Scientist: Which surface does this nanobody cover on the bacterial UPF0235 protein WQQ_16460?

The target sequence is MSATRLRLRVSPKASSNRLVGWHGEALKLRVTAAPERGKANDAVIGLLAEALDVPRQSITLVHGETAQDKIVEIAALDDGEIKRRITAWL

The starting nanobody is QVQLVESGGGLVQAGGSLRLSCAASGIVSSINRMGWYRQAPGKERELVAGIFRSIPNAYYADSVKGRFTISRDNAKNTVYLQMNSLKPEDTAVYYCAARLSSRDGKIYWGQGTQVTVSS

The two are predicted to dock like this:
Amino acid sequence: MSATRLRLRVSPKASSNRLVGWHGEALKLRVTAAPERGKANDAVIGLLAEALDVPRQSITLVHGETAQDKIVEIAALDDGEIKRRITAWL
Amino acid sequence: QVQLVESGGGLVQAGGSLRLSCAASGIVSSINRMGWYRQAPGKERELVAGIFRSIPNAYYADSVKGRFTISRDNAKNTVYLQMNSLKPEDTAVYYCAARLSSRDGKIYWGQGTQVTVSS
């Protein structure tokens, strides 16, 4: 079972959790959570699970644990479906 | 365990406006997103607008973009649909819907409110 990788640009400590938009292949996000102790990463996974309508365990952070540029893997959705589900809300 | 009650439908002339309200009650903490669907006679029910519980992003069907606005008052567990520049093609029964966590995918429906737009 292949998983789809999605590049993210994440701004922590924002005023709201939100989907910002696509910049090339990267999805820009904002989260209110601080970056400390994985709080921003937990918020990113929660935001994506909500937006993509998938379980949180379907989403794994694979690169950029401490960086604004992150990569997640998303099980059970291909790239086209991920883009379709996200873009509807931008 | 979630109940949805719509209000605000009615008869209006083309070009007019209506504001629909949907109050949610019951175990509302599990609601992931809410939205408005509509169904015209002989047609399939279609998603018109949607809003997340936590994320401020909103969805609009192409046919209503720029004319309809969805909003949410979390303190009252209520969503609103402001419908401006109404057209006869907007005539339908409008249903409030709530989707719980993605695990079960269950959608709860209101009873619907009729919106009729006359020429």

Colleague: It covers a patch of helix, strand and loop. On the target, Leu47, Glu50, Ala51, Ala88 and Trp89 lie in helices, Arg18 and Leu19 in a strand, and Asp53 in a loop. The binder meets them mainly through CDR2, with help from CDR1 and CDR3. Numbering is sequential along each chain, without an antibody scheme. All structures and binding outcomes here come from computation, and none from experiment.

Scientist: What happens with the binder's Phe52 to Arg, Pro56 to Gln and Asn57 to Glu?

Colleague: The variant underperforms badly in silico, with no reliable placement. Originally, Phe52 rests against the target's Glu50, Ala51 and Trp89, Pro56 meets its Arg18, and Asn57 hydrogen-bonds to the backbone of its Leu19 and Trp89. New charges may suit this partly nonpolar patch poorly, but the substitutions can't be separated.

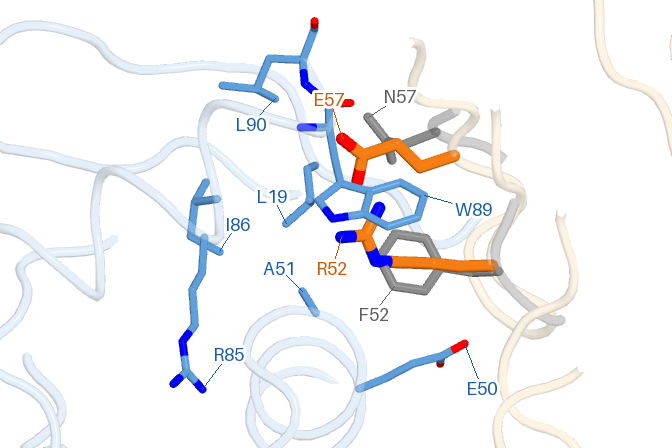
Asn57 to Glu and Phe52 to Arg, laid onto the earlier pose near target Leu19, Glu50, Ala51 and Trp89, with old side chains gray, new ones orange and target residues blue. Only one of the repeated predictions is pictured each time, with dashes for its possible hydrogen bonds; the text counts only contacts that most of the models share.

Scientist: And Asn57 to Ile alone?

Colleague: That is predicted to weaken binding sharply, leaving no trustworthy complex. Isoleucine is similar in size but lacks the amide, so it probably cannot bridge the backbone of target Leu19 and Trp89.

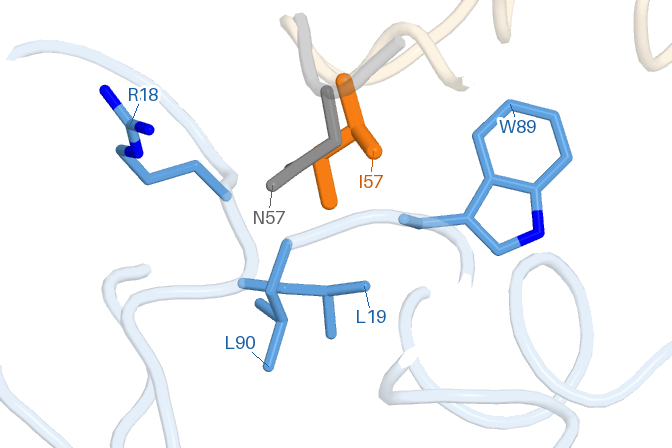
Asn57 to Ile, laid onto the earlier pose beside target Leu19 and Trp89.

Scientist: What about Ser54 to Asp, Pro56 to Ser, Tyr59 to Trp and Ser102 to Gly?

Colleague: A large predicted loss, with the binder's position uncertain. Ser54's backbone originally bonds to target Glu50, Tyr59 lies against target Ala88 and Trp89, and Ser102 meets target Asp53. An aspartate near that glutamate could be repelled, though any of the substitutions might contribute.

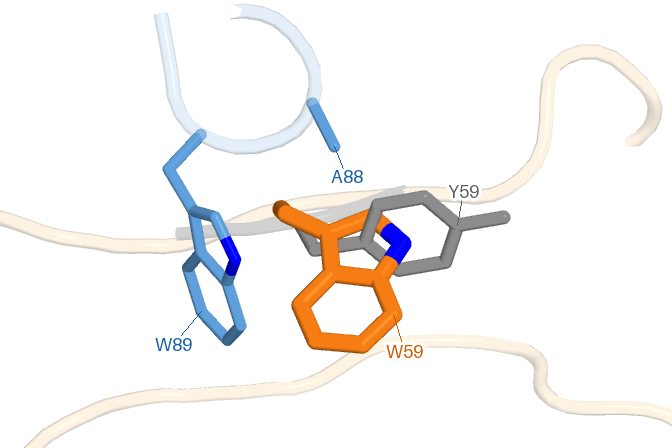
Tyr59 to Trp, laid onto the earlier pose beside target Ala88 and Trp89.

Scientist: Suppose we take Phe52 to Leu, Ile55 to Leu, Pro56 to Gly and Ala58 to Thr.

Colleague: This underperforms heavily in silico and finds no convincing placement. Ile55 originally sits against target Leu47 and Glu50, while Ala58 only grazes target Trp89. The leucines preserve nonpolar character, but glycine removes the side chain facing target Arg18 and may loosen CDR2.

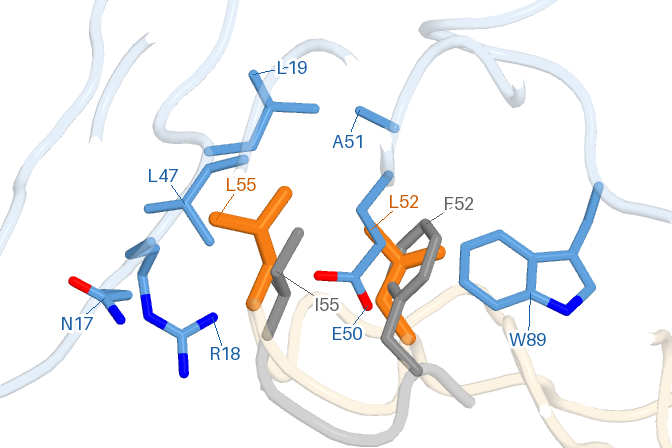
Ile55 to Leu and Phe52 to Leu, near target Leu47, Glu50, Ala51 and Trp89.

Scientist: How does Asn32 to Arg fare in CDR1?

Colleague: Predicted binding falls steeply, and no dependable complex emerges. Asn32 only brushes target Glu50, and arginine might seem a natural partner for that acid. The contacts don't explain this result.

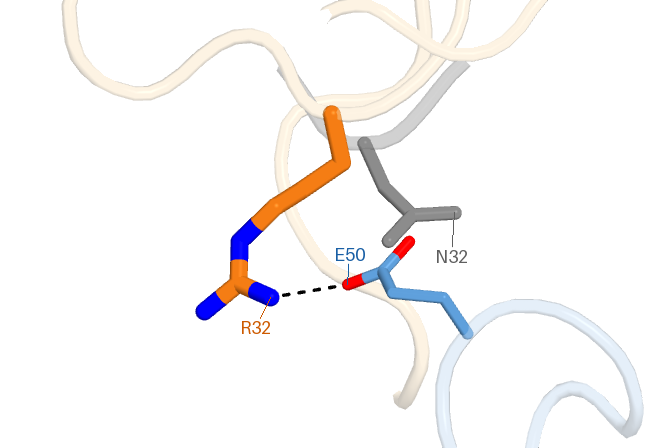
Asn32 to Arg beside target Glu50.

Scientist: And Asn32 to Ala with Phe52 to Asn and Ala58 to Thr?

Colleague: The predicted loss is large, again without a credible placement. Positions 32 and 58 start with marginal contacts, so I suspect the exchange of Phe52 for a small polar residue beside target Ala51 and Trp89, although it isn't isolated.

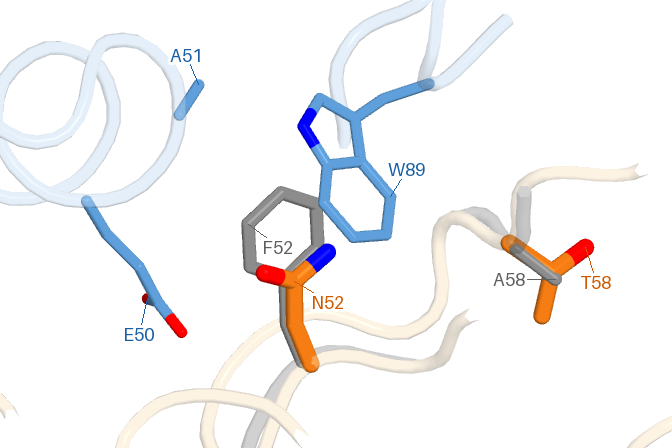
Phe52 to Asn and Ala58 to Thr, near target Glu50, Ala51 and Trp89.

Scientist: What does Pro56 to Val do?

Colleague: It outperforms the starting design in silico and becomes the current lead. Valine keeps the contact with target Arg18, reaches target Ser16, and forms a backbone-to-backbone hydrogen bond with target Asn17. Proline has no backbone NH to donate, which plausibly explains the difference. The binder's Ser54 also gains a backbone bond to Asn17, and its Asn32 settles against target Glu50.

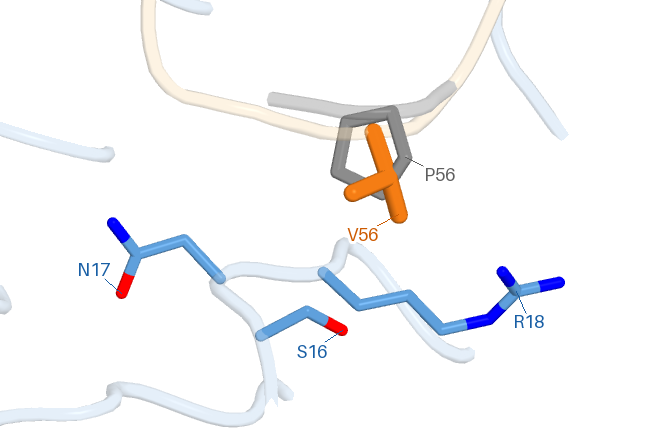
Pro56 to Val beside target Ser16, Asn17 and Arg18.

Scientist: From that lead, what about Ile51 to Glu, Asn57 to Asp and Arg103 to His?

Colleague: They are predicted to weaken binding severely, and the placement becomes unreliable. Ile51 only skims target Trp89, as Arg103 does target Pro55. Aspartate keeps Asn57's shape but cannot donate side-chain hydrogen bonds, a plausible problem, though Glu51 could also disturb the binder's fold.

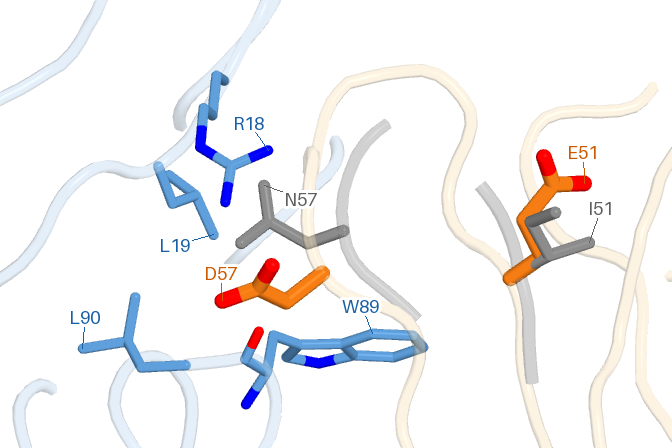
Asn57 to Asp and Ile51 to Glu, laid onto the earlier pose near target Leu19 and Trp89.

Scientist: Consider Phe52 to Leu, Ile55 to Leu, Val56 to Pro and Arg103 to Ser.

Colleague: The variant underperforms the current lead in silico. Leu52 loses contact with target Glu50, Leu55 reaches target Asn17, and Ser103 makes no lasting contact. With proline back, positions 54 and 56 both lose their backbone bonds to Asn17, which seems the likeliest cause.

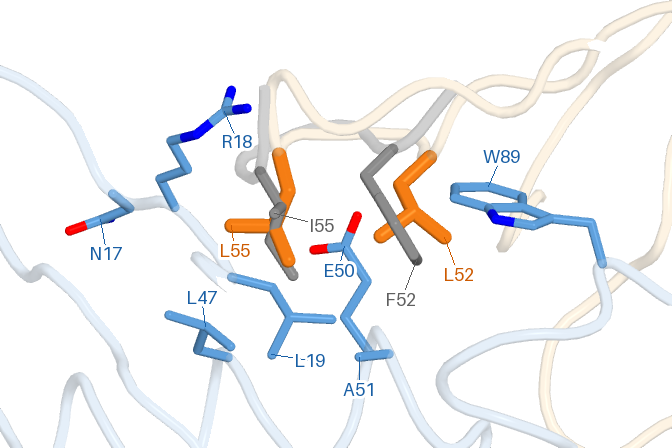
Ile55 to Leu and Phe52 to Leu, near target Asn17, Leu47, Glu50 and Trp89.

Scientist: And Phe52 to Leu by itself?

Colleague: Predicted binding is essentially unchanged, so the lead stays. Leucine covers the same target residues, Glu50, Ala51 and Trp89, suggesting an aromatic ring is unnecessary. Nearby changes may cancel: the binder's Arg33 gains a salt bridge to target Asp53 but loses its bond to the backbone of target Ala51, and its Ile55 trades target Glu50 for Leu19.

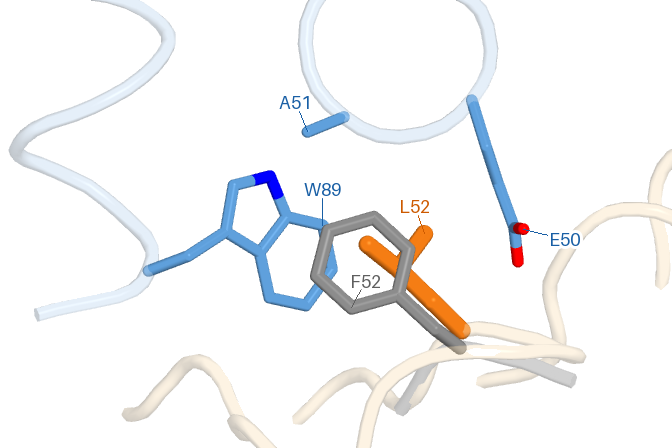
Phe52 to Leu beside target Glu50, Ala51 and Trp89.

Scientist: What if Phe52 to Leu comes with Ile55 to Leu and Ala58 to Thr?

Colleague: That brings a predicted gain, and all three enter the current lead. Leu55 keeps target Leu47 and Ala51, extends to Asn17, Arg18 and Leu19, and bonds to Glu50 through its backbone. Leu52 gives up target Ala51, while Thr58 grazes target Ala88 and Trp89. Leucine's different branching may fit position 55 better, but credit belongs to the set. The same trio fares far worse with Gly56, so valine matters there.

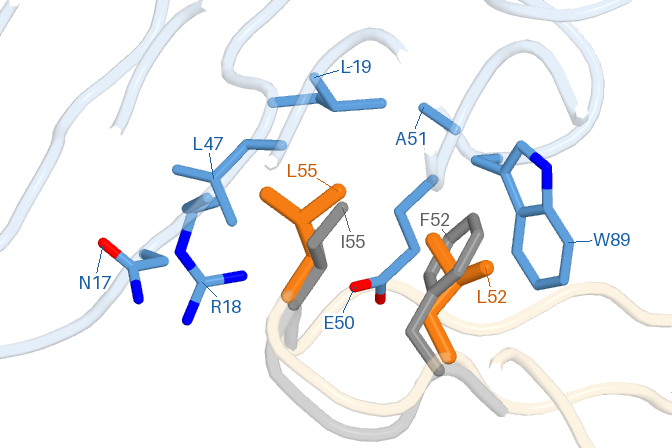
Ile55 to Leu and Phe52 to Leu, near target Asn17, Arg18, Leu19, Leu47 and Trp89.

Scientist: How about Arg33 to Thr, Gly50 to Asp and Tyr59 to Phe?

Colleague: In silico it underperforms by a wide margin, with no settled placement. Arg33 in the lead bonds to the backbone of target Glu50 and Ala51 and lies against target Asp53; threonine is probably too short for that. Asp50 also puts a charge where glycine skims target Trp89, and Phe59 lacks tyrosine's hydroxyl, so the cause is uncertain.

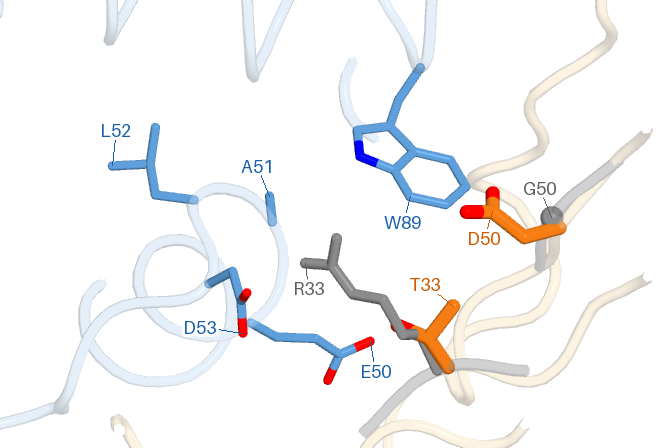
Arg33 to Thr and Gly50 to Asp, laid onto the earlier pose near target Glu50, Ala51, Asp53 and Trp89.

Scientist: And Ser54 to Thr, Val56 to Ala, Leu100 to Val and Ser102 to Gly?

Colleague: It comes out about level in silico and isn't kept. Thr54 retains the bonds to target Glu50 and meets target Leu47, but loses target Asn17. Ala56 loses target Arg18 yet keeps its backbone bond to Asn17, hinting that this bond matters more than bulk. Val100 and Gly102 only brush target Asp53.

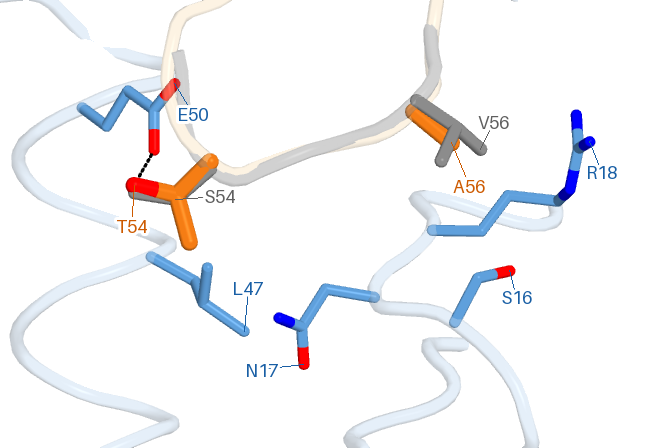
Ser54 to Thr and Val56 to Ala, near target Asn17, Arg18, Leu47 and Glu50.

Scientist: What follows from Gly50 to His, Asn57 to Tyr, Thr58 to Pro and Ser102 to Gly?

Colleague: A steep predicted loss, with no believable complex. Tyrosine replaces the compact amide linking target Leu19 and Trp89, and proline may strain the adjoining backbone. Histidine also adds bulk near Trp89, so several causes are possible.

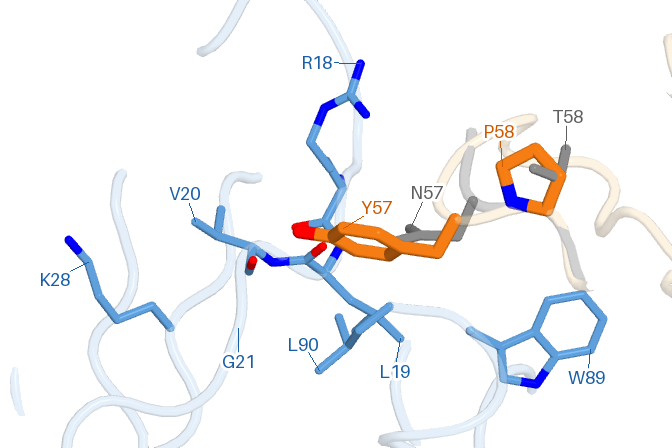
Asn57 to Tyr and Thr58 to Pro, laid onto the earlier pose near target Arg18, Leu19 and Trp89.

Scientist: Take Arg33 to Glu, Gly50 to Ile and Asn57 to Ala.

Colleague: These are predicted to weaken binding greatly, and the binder docks differently. Ile50 now meets target Pro55, Glu33 grazes target Arg56 and Gln57, and Ala57 skims target Asp53 through Pro55. The hydrogen bonds from Arg33 and Asn57 are gone, which probably removes the anchors of the earlier arrangement.

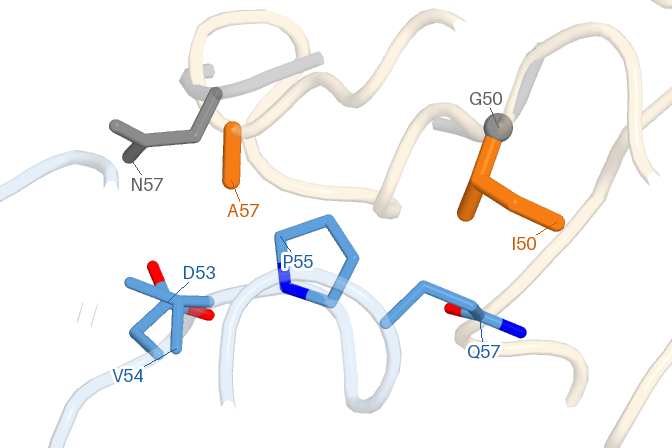
Asn57 to Ala and Gly50 to Ile, with the old binder laid onto the new pose near target Asp53, Val54, Pro55 and Gln57.

Scientist: What about Gly50 to Met, Ile51 to Leu, Ser54 to Ala and Tyr59 to Asn?

Colleague: There is no appreciable predicted change, and the lead stands. Met50 rests against target Trp89, Leu51 still grazes it, and Asn59 keeps tyrosine's partners, target Ala88 and Trp89. Ala54 loses the side-chain bond to target Glu50 but retains its backbone bonds. These positions appear to have some latitude, although gains and losses could be offsetting.

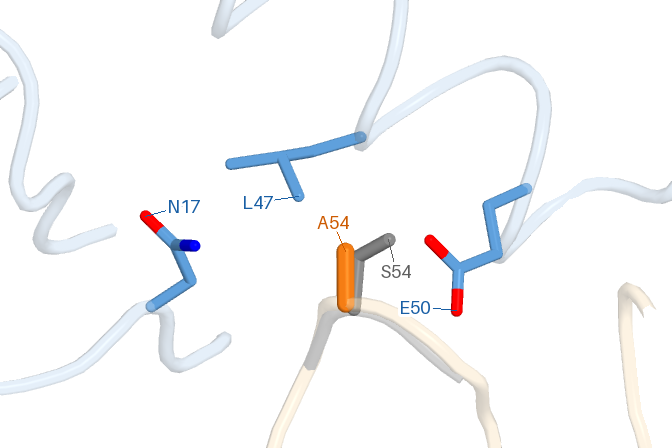
Ser54 to Ala beside target Asn17, Leu47 and Glu50.

Scientist: And Asn32 to Thr, Ser102 to Gly, Arg103 to Leu and Ile107 to Thr?

Colleague: This outperforms the current lead in silico, and all four carry forward. Leu103 lies against target Pro55, where arginine had no lasting contact. That nonpolar pairing is a plausible source of the gain, though it isn't isolated. Thr32 touches target Glu50 more lightly than asparagine did, Gly102 still grazes Pro55, and Thr107 has no steady partner. The binder's Leu55 loses its backbone bond to Glu50.

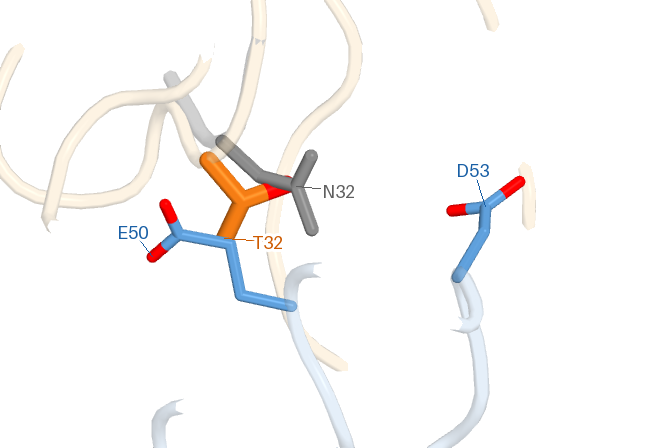
Asn32 to Thr near target Glu50 and Asp53.

Scientist: How do Ile51 to Val, Arg53 to Gly, Ser54 to Glu and Gly102 to Phe fare?

Colleague: The predicted loss is large, and the binder shifts. Positions 53 and 54 lose their bonds to target Glu50, Phe102 finds no stable partner, and the binder's Leu55 leaves target Leu19 and Leu47. Glu54 may repel the target's glutamate, while Gly53 may make the loop too flexible.

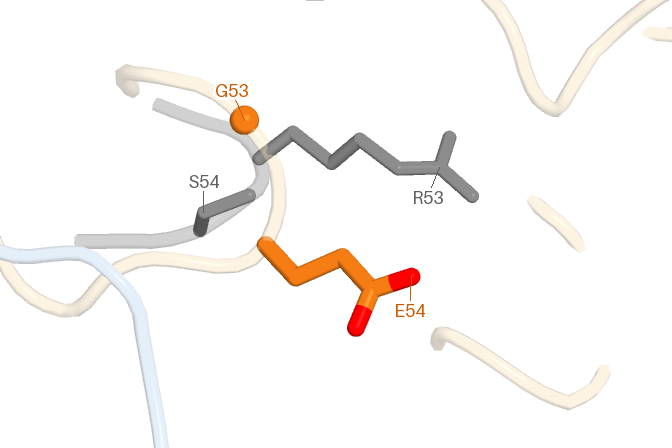
Ser54 to Glu and Arg53 to Gly, with the old binder laid onto the new pose and no target residue close enough to draw.

Scientist: And Arg33 to Asn, Ile51 to Val, Ser54 to Ala and Leu103 to Ile?

Colleague: The variant underperforms in silico. Asn33 only brushes target Asp53, losing arginine's bonds to the backbone of target Glu50 and Ala51, and Ile103 lets go of target Pro55. Ala54 keeps only its backbone bonds, and Val51 still skims target Trp89. Since Ala54 is tolerated in an earlier variant, positions 33 and 103 look more responsible.

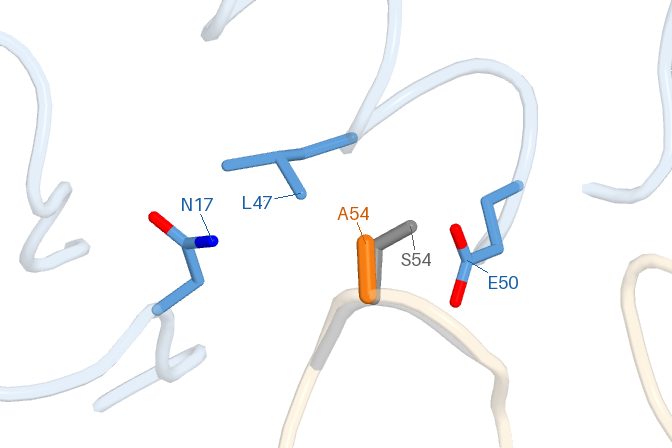
Ser54 to Ala beside target Asn17, Leu47 and Glu50.

Scientist: Which design is best overall?

Colleague: The one carrying Thr32, Leu52, Leu55, Val56, Thr58, Gly102, Leu103 and Thr107. It far outperforms the start in silico, with a confidently modelled interface.

Its sequence is QVQLVESGGGLVQAGGSLRLSCAASGIVSSITRMGWYRQAPGKERELVAGILRSLVNTYYADSVKGRFTISRDNAKNTVYLQMNSLKPEDTAVYYCAARLSGLDGKTYWGQGTQVTVSS

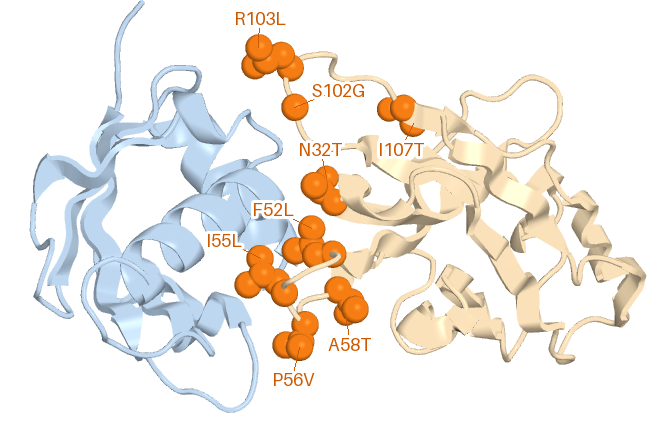
The whole final complex, with the target pale blue, the binder pale orange and side chains that differ from the start as orange spheres.

Scientist: So what does this target want from a binder?

Colleague: The predictions favor a CDR2 that hydrogen-bonds to exposed target backbone. Asn57 supplies an amide for target Leu19 and Trp89, and every variant replacing it fares far worse. Position 56 does best with a free backbone NH and a modest side chain, such as valine, facing target Asn17 and Arg18. Position 54 suits a small, uncharged residue near target Glu50.

Around these, the predictions favor nonpolar side chains: leucine or phenylalanine at 52 against target Trp89, leucine at 55 between target Leu19 and Leu47, and leucine at 103 against target Pro55. The binder's Tyr59 covers target Ala88 and Trp89, though asparagine can also serve. Its Arg33 reaches the backbone of target Glu50 and Ala51, and its Arg99, never varied, forms a salt bridge with target Asp53.

The predictions argue against arginine at 32, proline or glycine at 56, and replacing Asn57. With less certainty, because these changes only appear in combinations, they also disfavor acids at 54, polar residues at 52 and giving up Arg33.